# Mutating a minibinder against a Mortierellaceae glutathione S-transferase

The binder covers a largely helical surface of a glutathione S-transferase from Mortierellaceae, with aromatic and other nonpolar side chains at its centre and charged and polar groups to either side.

Target sequence: MVQIDAGHFSRDASVELSETLAKPVSYKLMYFPMLSNGATGRDLLAYGGVEWSSVAPADWKSEKNQTPFHLMPLLFVTGENGKTATLAETVVIEHYLAKKFGLLGSNEYEESIIKSLHSSSAAVQNAFAGAVTWNAPEAKAGALGFFTTATLPTWIATHERHLNDNGNNGHYLGDKLSLADIRTANAIEHFATQPESAALMAIINKSVPLTKLRDTVAKHPKMVQWRSGAEYKGFYEGNIAFFANPFAFMT

Starting binder, 67 residues: MKEILLKVKEEFEKTGDIDEALKFIYKEYKKSKDPDIAILLSDIMKMKFMRGMSDEDFEIYLESLLK

In silico complex, binder last:
Amino acid sequence: MVQIDAGHFSRDASVELSETLAKPVSYKLMYFPMLSNGATGRDLLAYGGVEWSSVAPADWKSEKNQTPFHLMPLLFVTGENGKTATLAETVVIEHYLAKKFGLLGSNEYEESIIKSLHSSSAAVQNAFAGAVTWNAPEAKAGALGFFTTATLPTWIATHERHLNDNGNNGHYLGDKLSLADIRTANAIEHFATQPESAALMAIINKSVPLTKLRDTVAKHPKMVQWRSGAEYKGFYEGNIAFFANPFAFMT
Amino acid sequence: MKEILLKVKEEFEKTGDIDEALKFIYKEYKKSKDPDIAILLSDIMKMKFMRGMSDEDFEIYLESLLK
């Protein structure tokens, strides 16, 4: 069982933990058995070729108050000395792993470009969740209408421009995989696994550059290796199943 | 709206469980089709799933709405 640090950061151990993080470590990513906000962290860990595992809480309802923000994912980073650092917040975890595995470009400005694109793609996924997924059932159709006629097309148009500026080669920057590529691909996988996927994907599939980016990430050898396994397939199917009836507990 | 919030608080107090309070809110929405109850339902769902609201946080949240 993965130990949660009772919702507190280990400030008194910060120097020791920083030193631990500078040495060989193993990783545990705590999240639900679905894609959603856990998918990119797992892709990054698989890309890195490091020792890692996925874990789920035994009883999230009773455990969530012992986490820094009552949310998952959490990343547990354990050194050979048995010391563990806990990282919280999806964006922080993804930035940390991307930096560790060389997915933030070659200089400070390229890093800022990658982080900007990453933030924009995380934001469109979260906007869908807030506007549509968790909306009242009677209001979902109108919210989906606005999302598909305004929000999603705007995101597509801006990201297409940036992909075309890079020669439409399946990457946002140069010929190399980056965090932005992976996060955008996972936003698309999230939309593809929603009950509203027919409407969402009809729009996304018209974009040649975004489709090429999605395919390029999926065909990367490290992604093929990870995503062809039973564990990834289970998370993919879990994502479909959860979002098919996220209100099931209310009936 | 104050009447429904007081009933929601009463239902929550029976179990200490936000999920049971949500079941009550959903049942009330299906009976009345009141758009204010739909907004309440949606707001609580967002607080739970996107903002991490726990059972303990929910009591504080309800009190803030009743002020």

The nonpolar centre includes target W134, F247 and M250. Target P137 and E138 lie on one flank, and K61, K64, N65 and H70 on the other. Each candidate is made from the best design so far, the incumbent, and compared with it. All structures are modelled, and all effects on binding are estimates that no experiment has tested.

## Candidate 1: K23→M

Binder K23, in helix 2, rests against target M250. With K23→M, the binder is predicted to be about as tight as the incumbent, which stays. The methionine meets target F247 instead, while several neighbours lose target F249, so gains and losses may cancel.

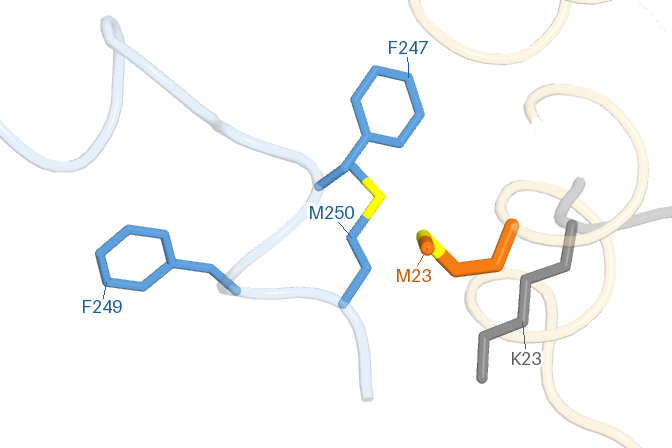
K23→M near target F247, F249 and M250, with the old side chain gray, the new one orange and target residues blue. In every panel, a dashed line is a polar contact in that particular model; only those that persist from model to model count as bonds in the text.

## Candidate 2: Y26→S and D57→F

Binder Y26, in helix 2, touches target P137 and M250, while D57, in helix 4, hydrogen-bonds to target H70. Together the mutations weaken predicted binding and are dropped. Serine reaches only M250, and phenylalanine lies against H70 without the hydrogen bond. Either loss could be responsible.

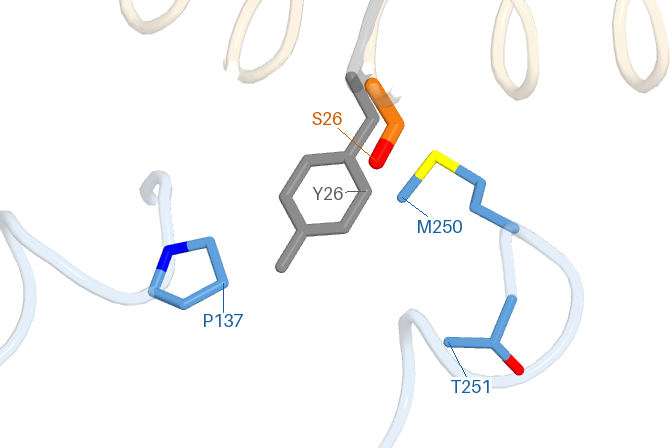
Y26→S near target P137, M250 and T251.

## Candidate 3: M53→V

Binder M53, in the loop after helix 3, hydrogen-bonds through its backbone to target K64. The M53→V variant seems, in the model, to bind about as strongly as the incumbent and is not kept. Valine only grazes target K64 and H70, and neighbouring loop bonds disappear. Gains elsewhere, including a hydrogen bond from binder Y29 to target E138, may compensate.

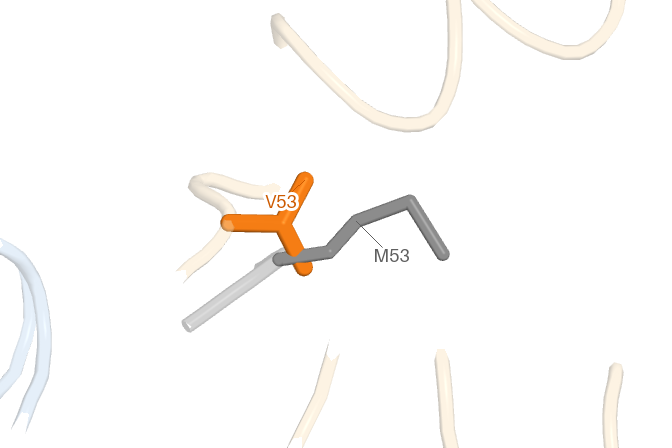
M53→V, with no target residue close enough to be drawn.

## Candidate 4: D19→N and E56→R

Binder D19, in helix 2, forms a salt bridge with target K61 and touches F249. Binder E56, in helix 4, hydrogen-bonds to target N65. The pair is expected to weaken the interaction and is discarded. Asparagine meets target M250, arginine finds no lasting partner, and several F249 contacts vanish. Losing two acids beside a lysine-bearing flank is a plausible cause.

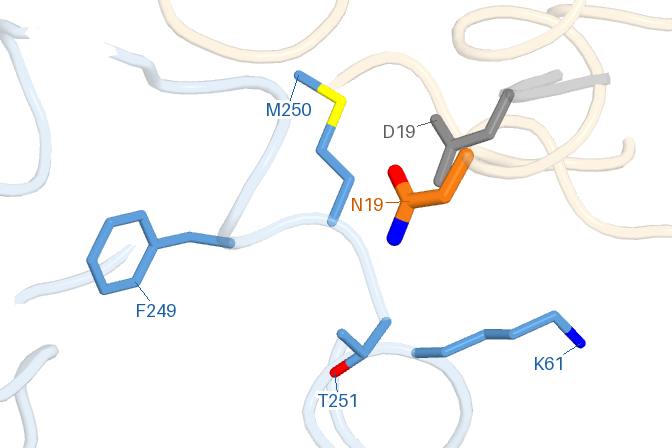
D19→N near target K61, F249, M250 and T251.

## Candidate 5: S54→N

Binder S54, in the loop before helix 4, touches target K64 and hydrogen-bonds to N65. Under S54→N, predicted affinity goes up, and this candidate becomes the incumbent. Asparagine keeps the N65 bond, which its longer amide side chain may suit better. Other hydrogen bonds are both gained and lost, so the contacts do not clearly explain the improvement.

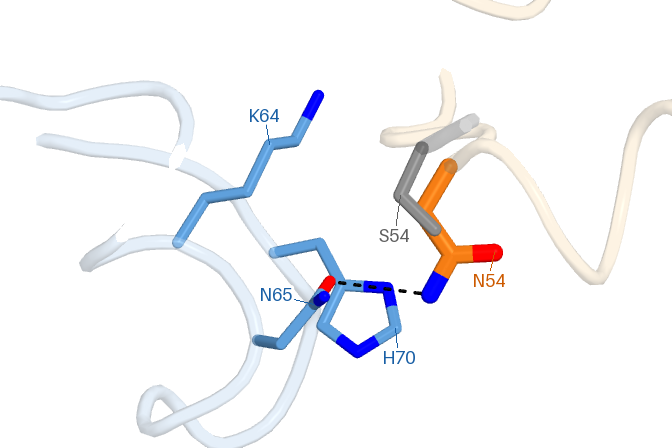
S54→N near target K64, N65 and H70.

## Candidate 6: S42→W

Binder S42, in helix 3, hydrogen-bonds to the backbone of target W134 and touches N135. S42→W gives a tighter predicted binder and is carried forward. Tryptophan gives up the hydrogen bond but spreads across target W134, N135, A136, P137 and F247. Its broad ring probably buries surface that serine cannot reach, bridging two segments of the target. Contacts in helix 2 shift as well, with binder D19 and L22 leaving target F249.

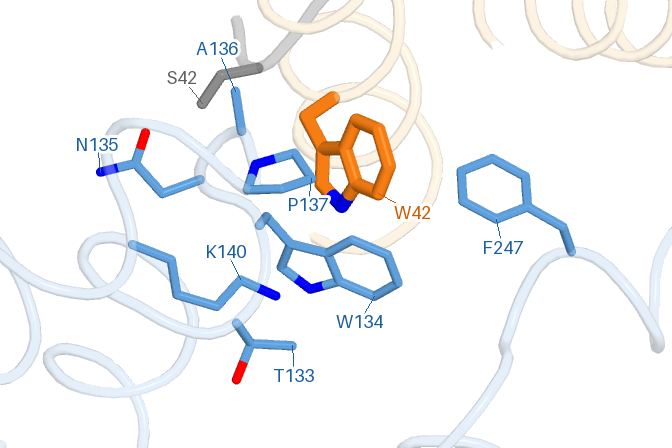
S42→W near target W134, N135, A136, P137 and F247.

## Candidate 7: M53→F

Binder M53 still holds target K64 through its loop backbone. In the model, M53→F leaves binding much as it is, and the incumbent stands. Phenylalanine retains that bond, although binder G52 loses its bond to target H70. Taken with the valine result, this suggests that the side chain here matters little.

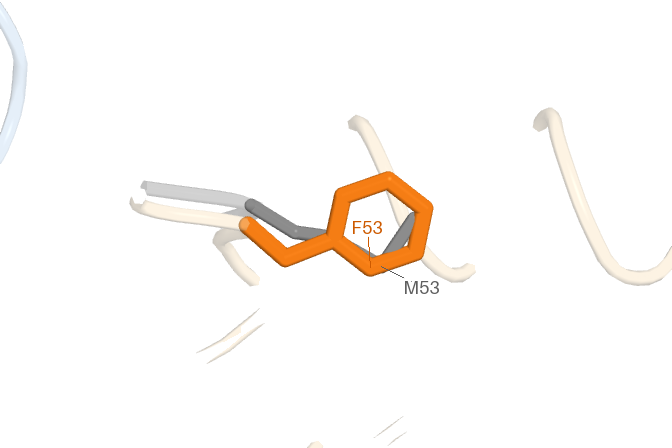
M53→F, with no target residue near enough to appear.

## Candidate 8: L41→Y

In the incumbent, binder L41 in helix 3 sits against target F247. The L41→Y variant appears to bind less strongly in the model and is dropped. Tyrosine only brushes target F247 and M250, and binder W42 and M45 both lose F247. The larger, more rigid side chain probably disturbs its neighbours' fit.

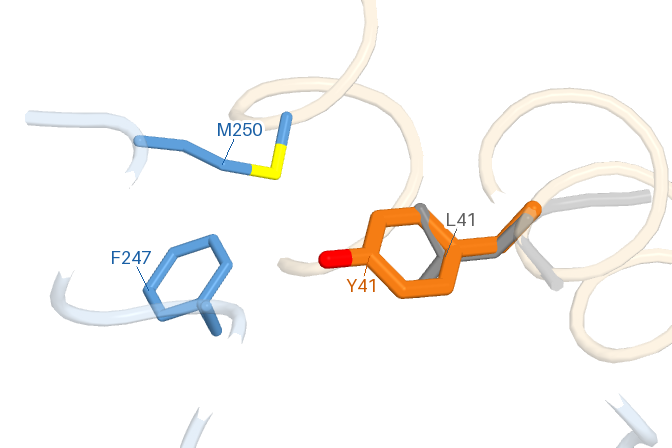
L41→Y near target F247 and M250.

## Candidate 9: P35→R and M50→Q

At opposite ends of helix 3, binder P35 touches target E138, and M50 covers target A129, G130 and W134. The combination is computed to weaken the interaction and is not kept. Arginine makes no salt bridge and hardly reaches E138, while glutamine retains only W134. A polar amide may suit this nonpolar patch poorly, but the two effects are not separated.

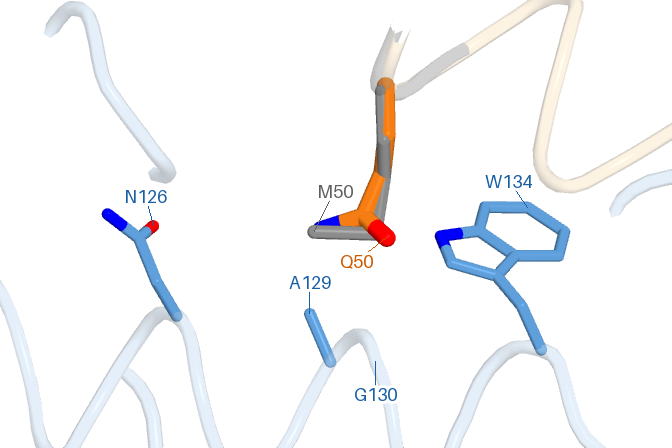
M50→Q near target N126, A129, G130 and W134.

## Candidate 10: K23→S and K46→M

Binder K23 now touches target T251. Binder K46, in helix 3, lies along target G130 and W134 and hydrogen-bonds to the G130 backbone. Under these mutations, predicted affinity goes down, so the incumbent remains. Serine makes only glancing contact with target M250. Methionine keeps W134 but has no amine to bond with G130. Either change may contribute.

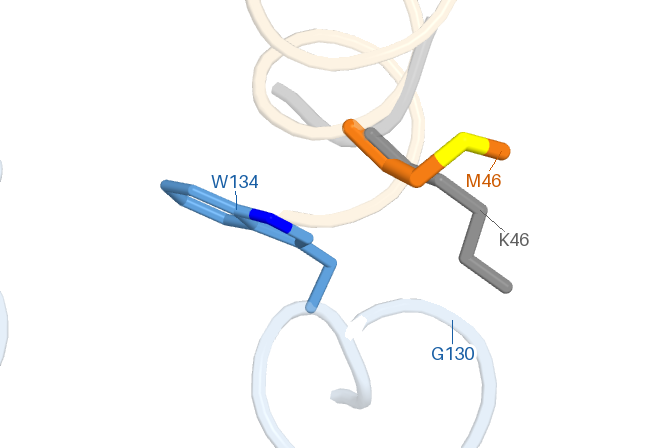
K46→M near target G130 and W134.

## Candidate 11: L22→F and L41→Y

Binder L22, in helix 2, contacts target M250, and L41 contacts target F247. The double mutant is predicted to be a far looser binder and is discarded. Both rings keep those partners, but binder P35 loses target E138. The penalty exceeds that of L41→Y alone, suggesting that phenylalanine adds crowding in this combination.

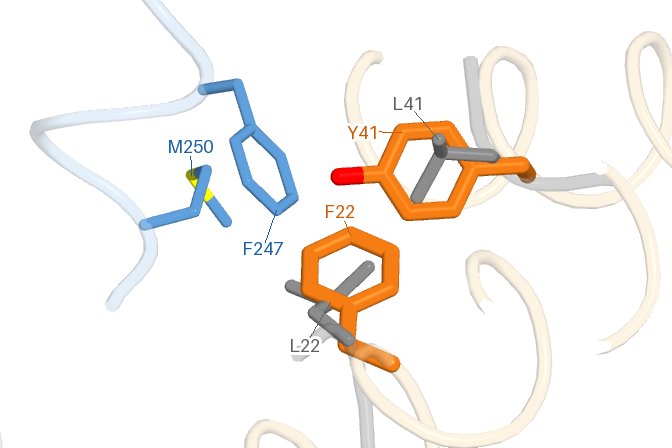
L22→F and L41→Y near target F247 and M250.

## Candidate 12: G52→F

Binder G52, in the loop after helix 3, makes a backbone hydrogen bond to target H70. G52→F greatly weakens predicted binding and is dropped. Phenylalanine has no stable contact, and binder M53 and N54 lose their bonds to target K64 and N65. Glycine probably permits a backbone shape or close approach that a bulky residue cannot reproduce.

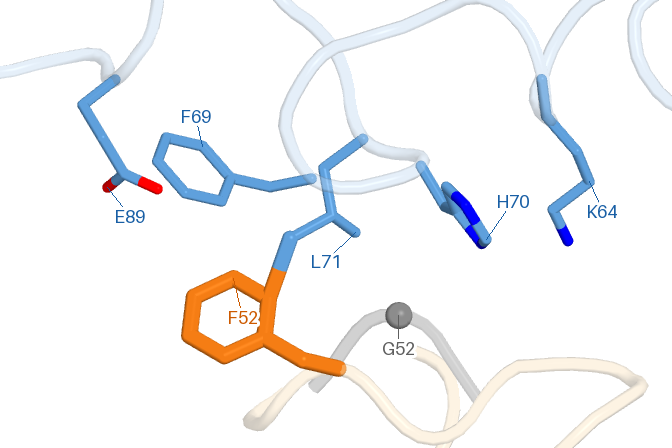
G52→F near target K64, F69, H70, L71 and E89.

## Candidate 13: K23→L and R51→M

Binder K23 touches target T251, while R51, at the end of helix 3, just reaches target L71. This variant seems to bind more strongly in the model and becomes the incumbent. Leucine settles against target M250, and methionine skims F69 and L71. Binder Y29 also gains packing against target P137 and E138, and M45 against P246. Removing charges beside nonpolar surfaces may help, but neither mutation is isolated, and K23→M brought no gain earlier.

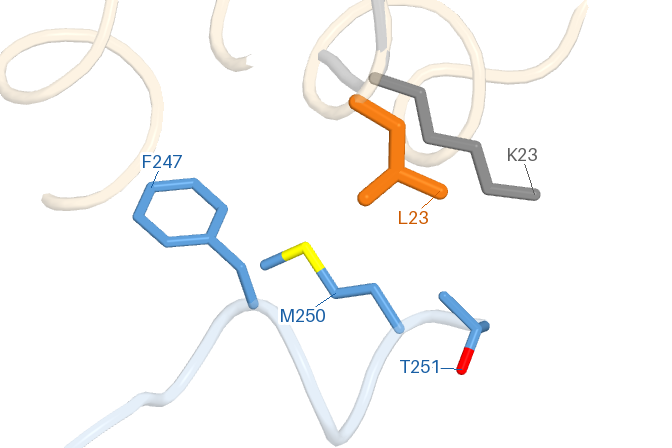
K23→L near target F247, M250 and T251.

## Candidate 14: K33→R and A38→I

Binder K33, in the loop before helix 3, lightly touches target E138, and A38, within that helix, grazes target A136, P137 and E138. The pair is expected to weaken the interaction sharply and is rejected. Arginine has no steady partner. Isoleucine meets P137, while binder Y29 loses both P137 and E138. The branched side chain may displace the tyrosine, although arginine could share the cost.

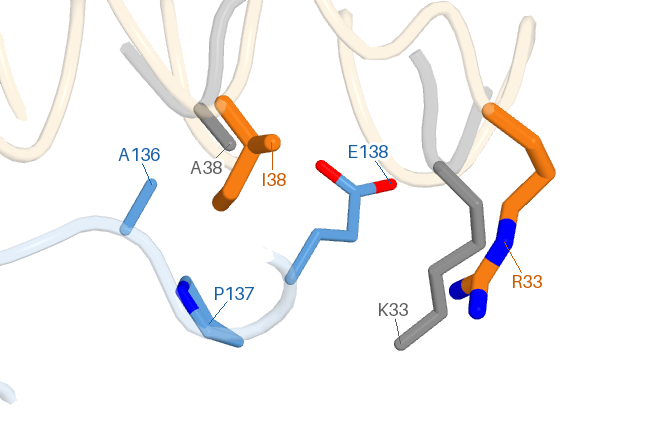
K33→R and A38→I near target A136, P137 and E138.

## Candidate 15: D19→W and Y26→M

In helix 2, binder D19 now has no consistent target contact, and Y26 lies against target F247. Under this pair, computed affinity falls steeply, and the incumbent stays. Tryptophan reaches target M250 and methionine keeps F247, but binder Y29, M45 and N54 each lose a contact. Binder K48 also comes near the like-charged target K64. These scattered changes suggest a shifted fit that cannot be assigned to one mutation.

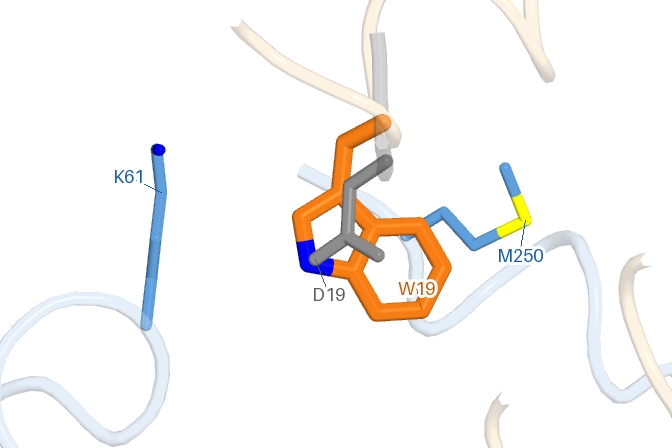
D19→W near target K61 and M250.

## Candidate 16: D17→G and E20→T

Binder D17, in the loop before helix 2, forms a salt bridge with target K61, while E20, within the helix, has no lasting contact. The resulting binder is predicted to be about as tight as the incumbent and is not adopted. Glycine scarcely touches K61, and threonine finds no partner. The salt bridge appears dispensable here, perhaps because water competes for it.

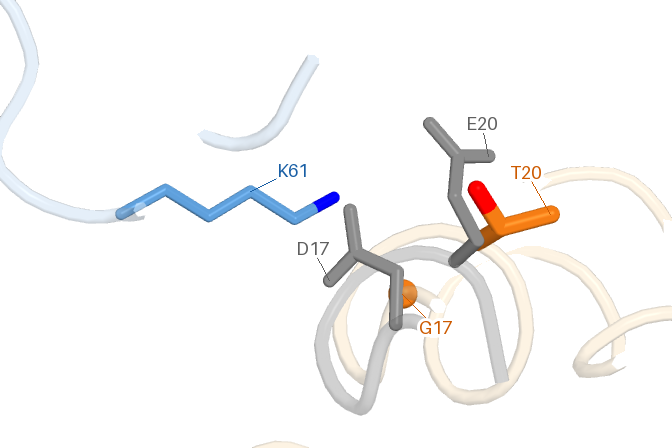
D17→G and E20→T near target K61.

## Candidate 17: E20→P and M51→I

Binder E20 has no regular partner, and M51 skims target F69 and L71. These mutations leave predicted binding essentially unchanged, so the incumbent is retained. Proline stays off the target, and isoleucine makes the same light contacts as methionine. Both positions seem peripheral.

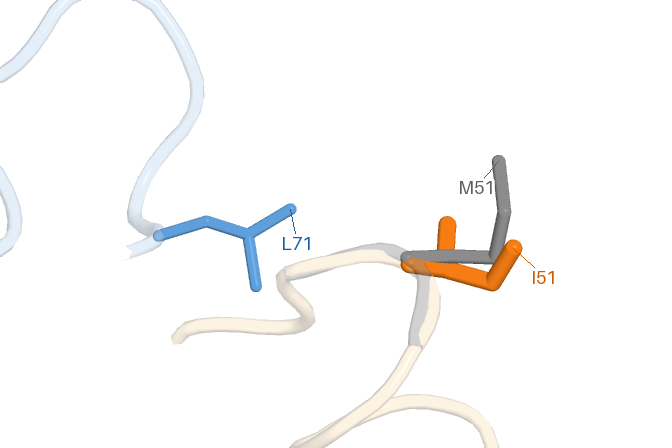
M51→I near target L71.

## Final design

Candidate 13 is the best design overall, carrying K23→L, S42→W, R51→M and S54→N. It is predicted to bind far better than the starting design, with a confidently modelled interface.

Final sequence: MKEILLKVKEEFEKTGDIDEALLFIYKEYKKSKDPDIAILLWDIMKMKFMMGMNDEDFEIYLESLLK

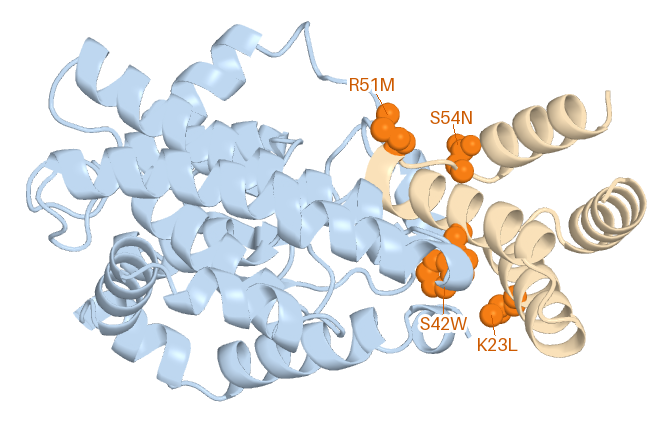
The final complex, with the target pale blue, the binder pale orange and side chains that differ from the start as orange spheres.

## What the predictions favor

The predictions favor a nonpolar core built on binder helix 3. Position 42 suits a broad aromatic ring spanning target W134 to P137 and F247. Binder M45, F49 and M50 also surround W134, and K46 supplies an amine to the target G130 backbone. Binder L22, L23, Y26 and L41 cover target M250 and F247, with leucine preferred over tyrosine at 41.

On the flanks, the favored design has binder Y29 against target P137 and E138, and a loop with glycine at 52 and asparagine at 54 bonding to target H70 and N65. Positions 17, 20 and 53 tolerate the substitutions tried, and 51 accepts methionine or isoleucine.

The clearest things to avoid are bulky rings at 41 and 52. Evidence from paired mutations alone also cautions against enlarging 22 or 38, replacing Y26, K46 or M50, and removing the acids at 19, 56 and 57.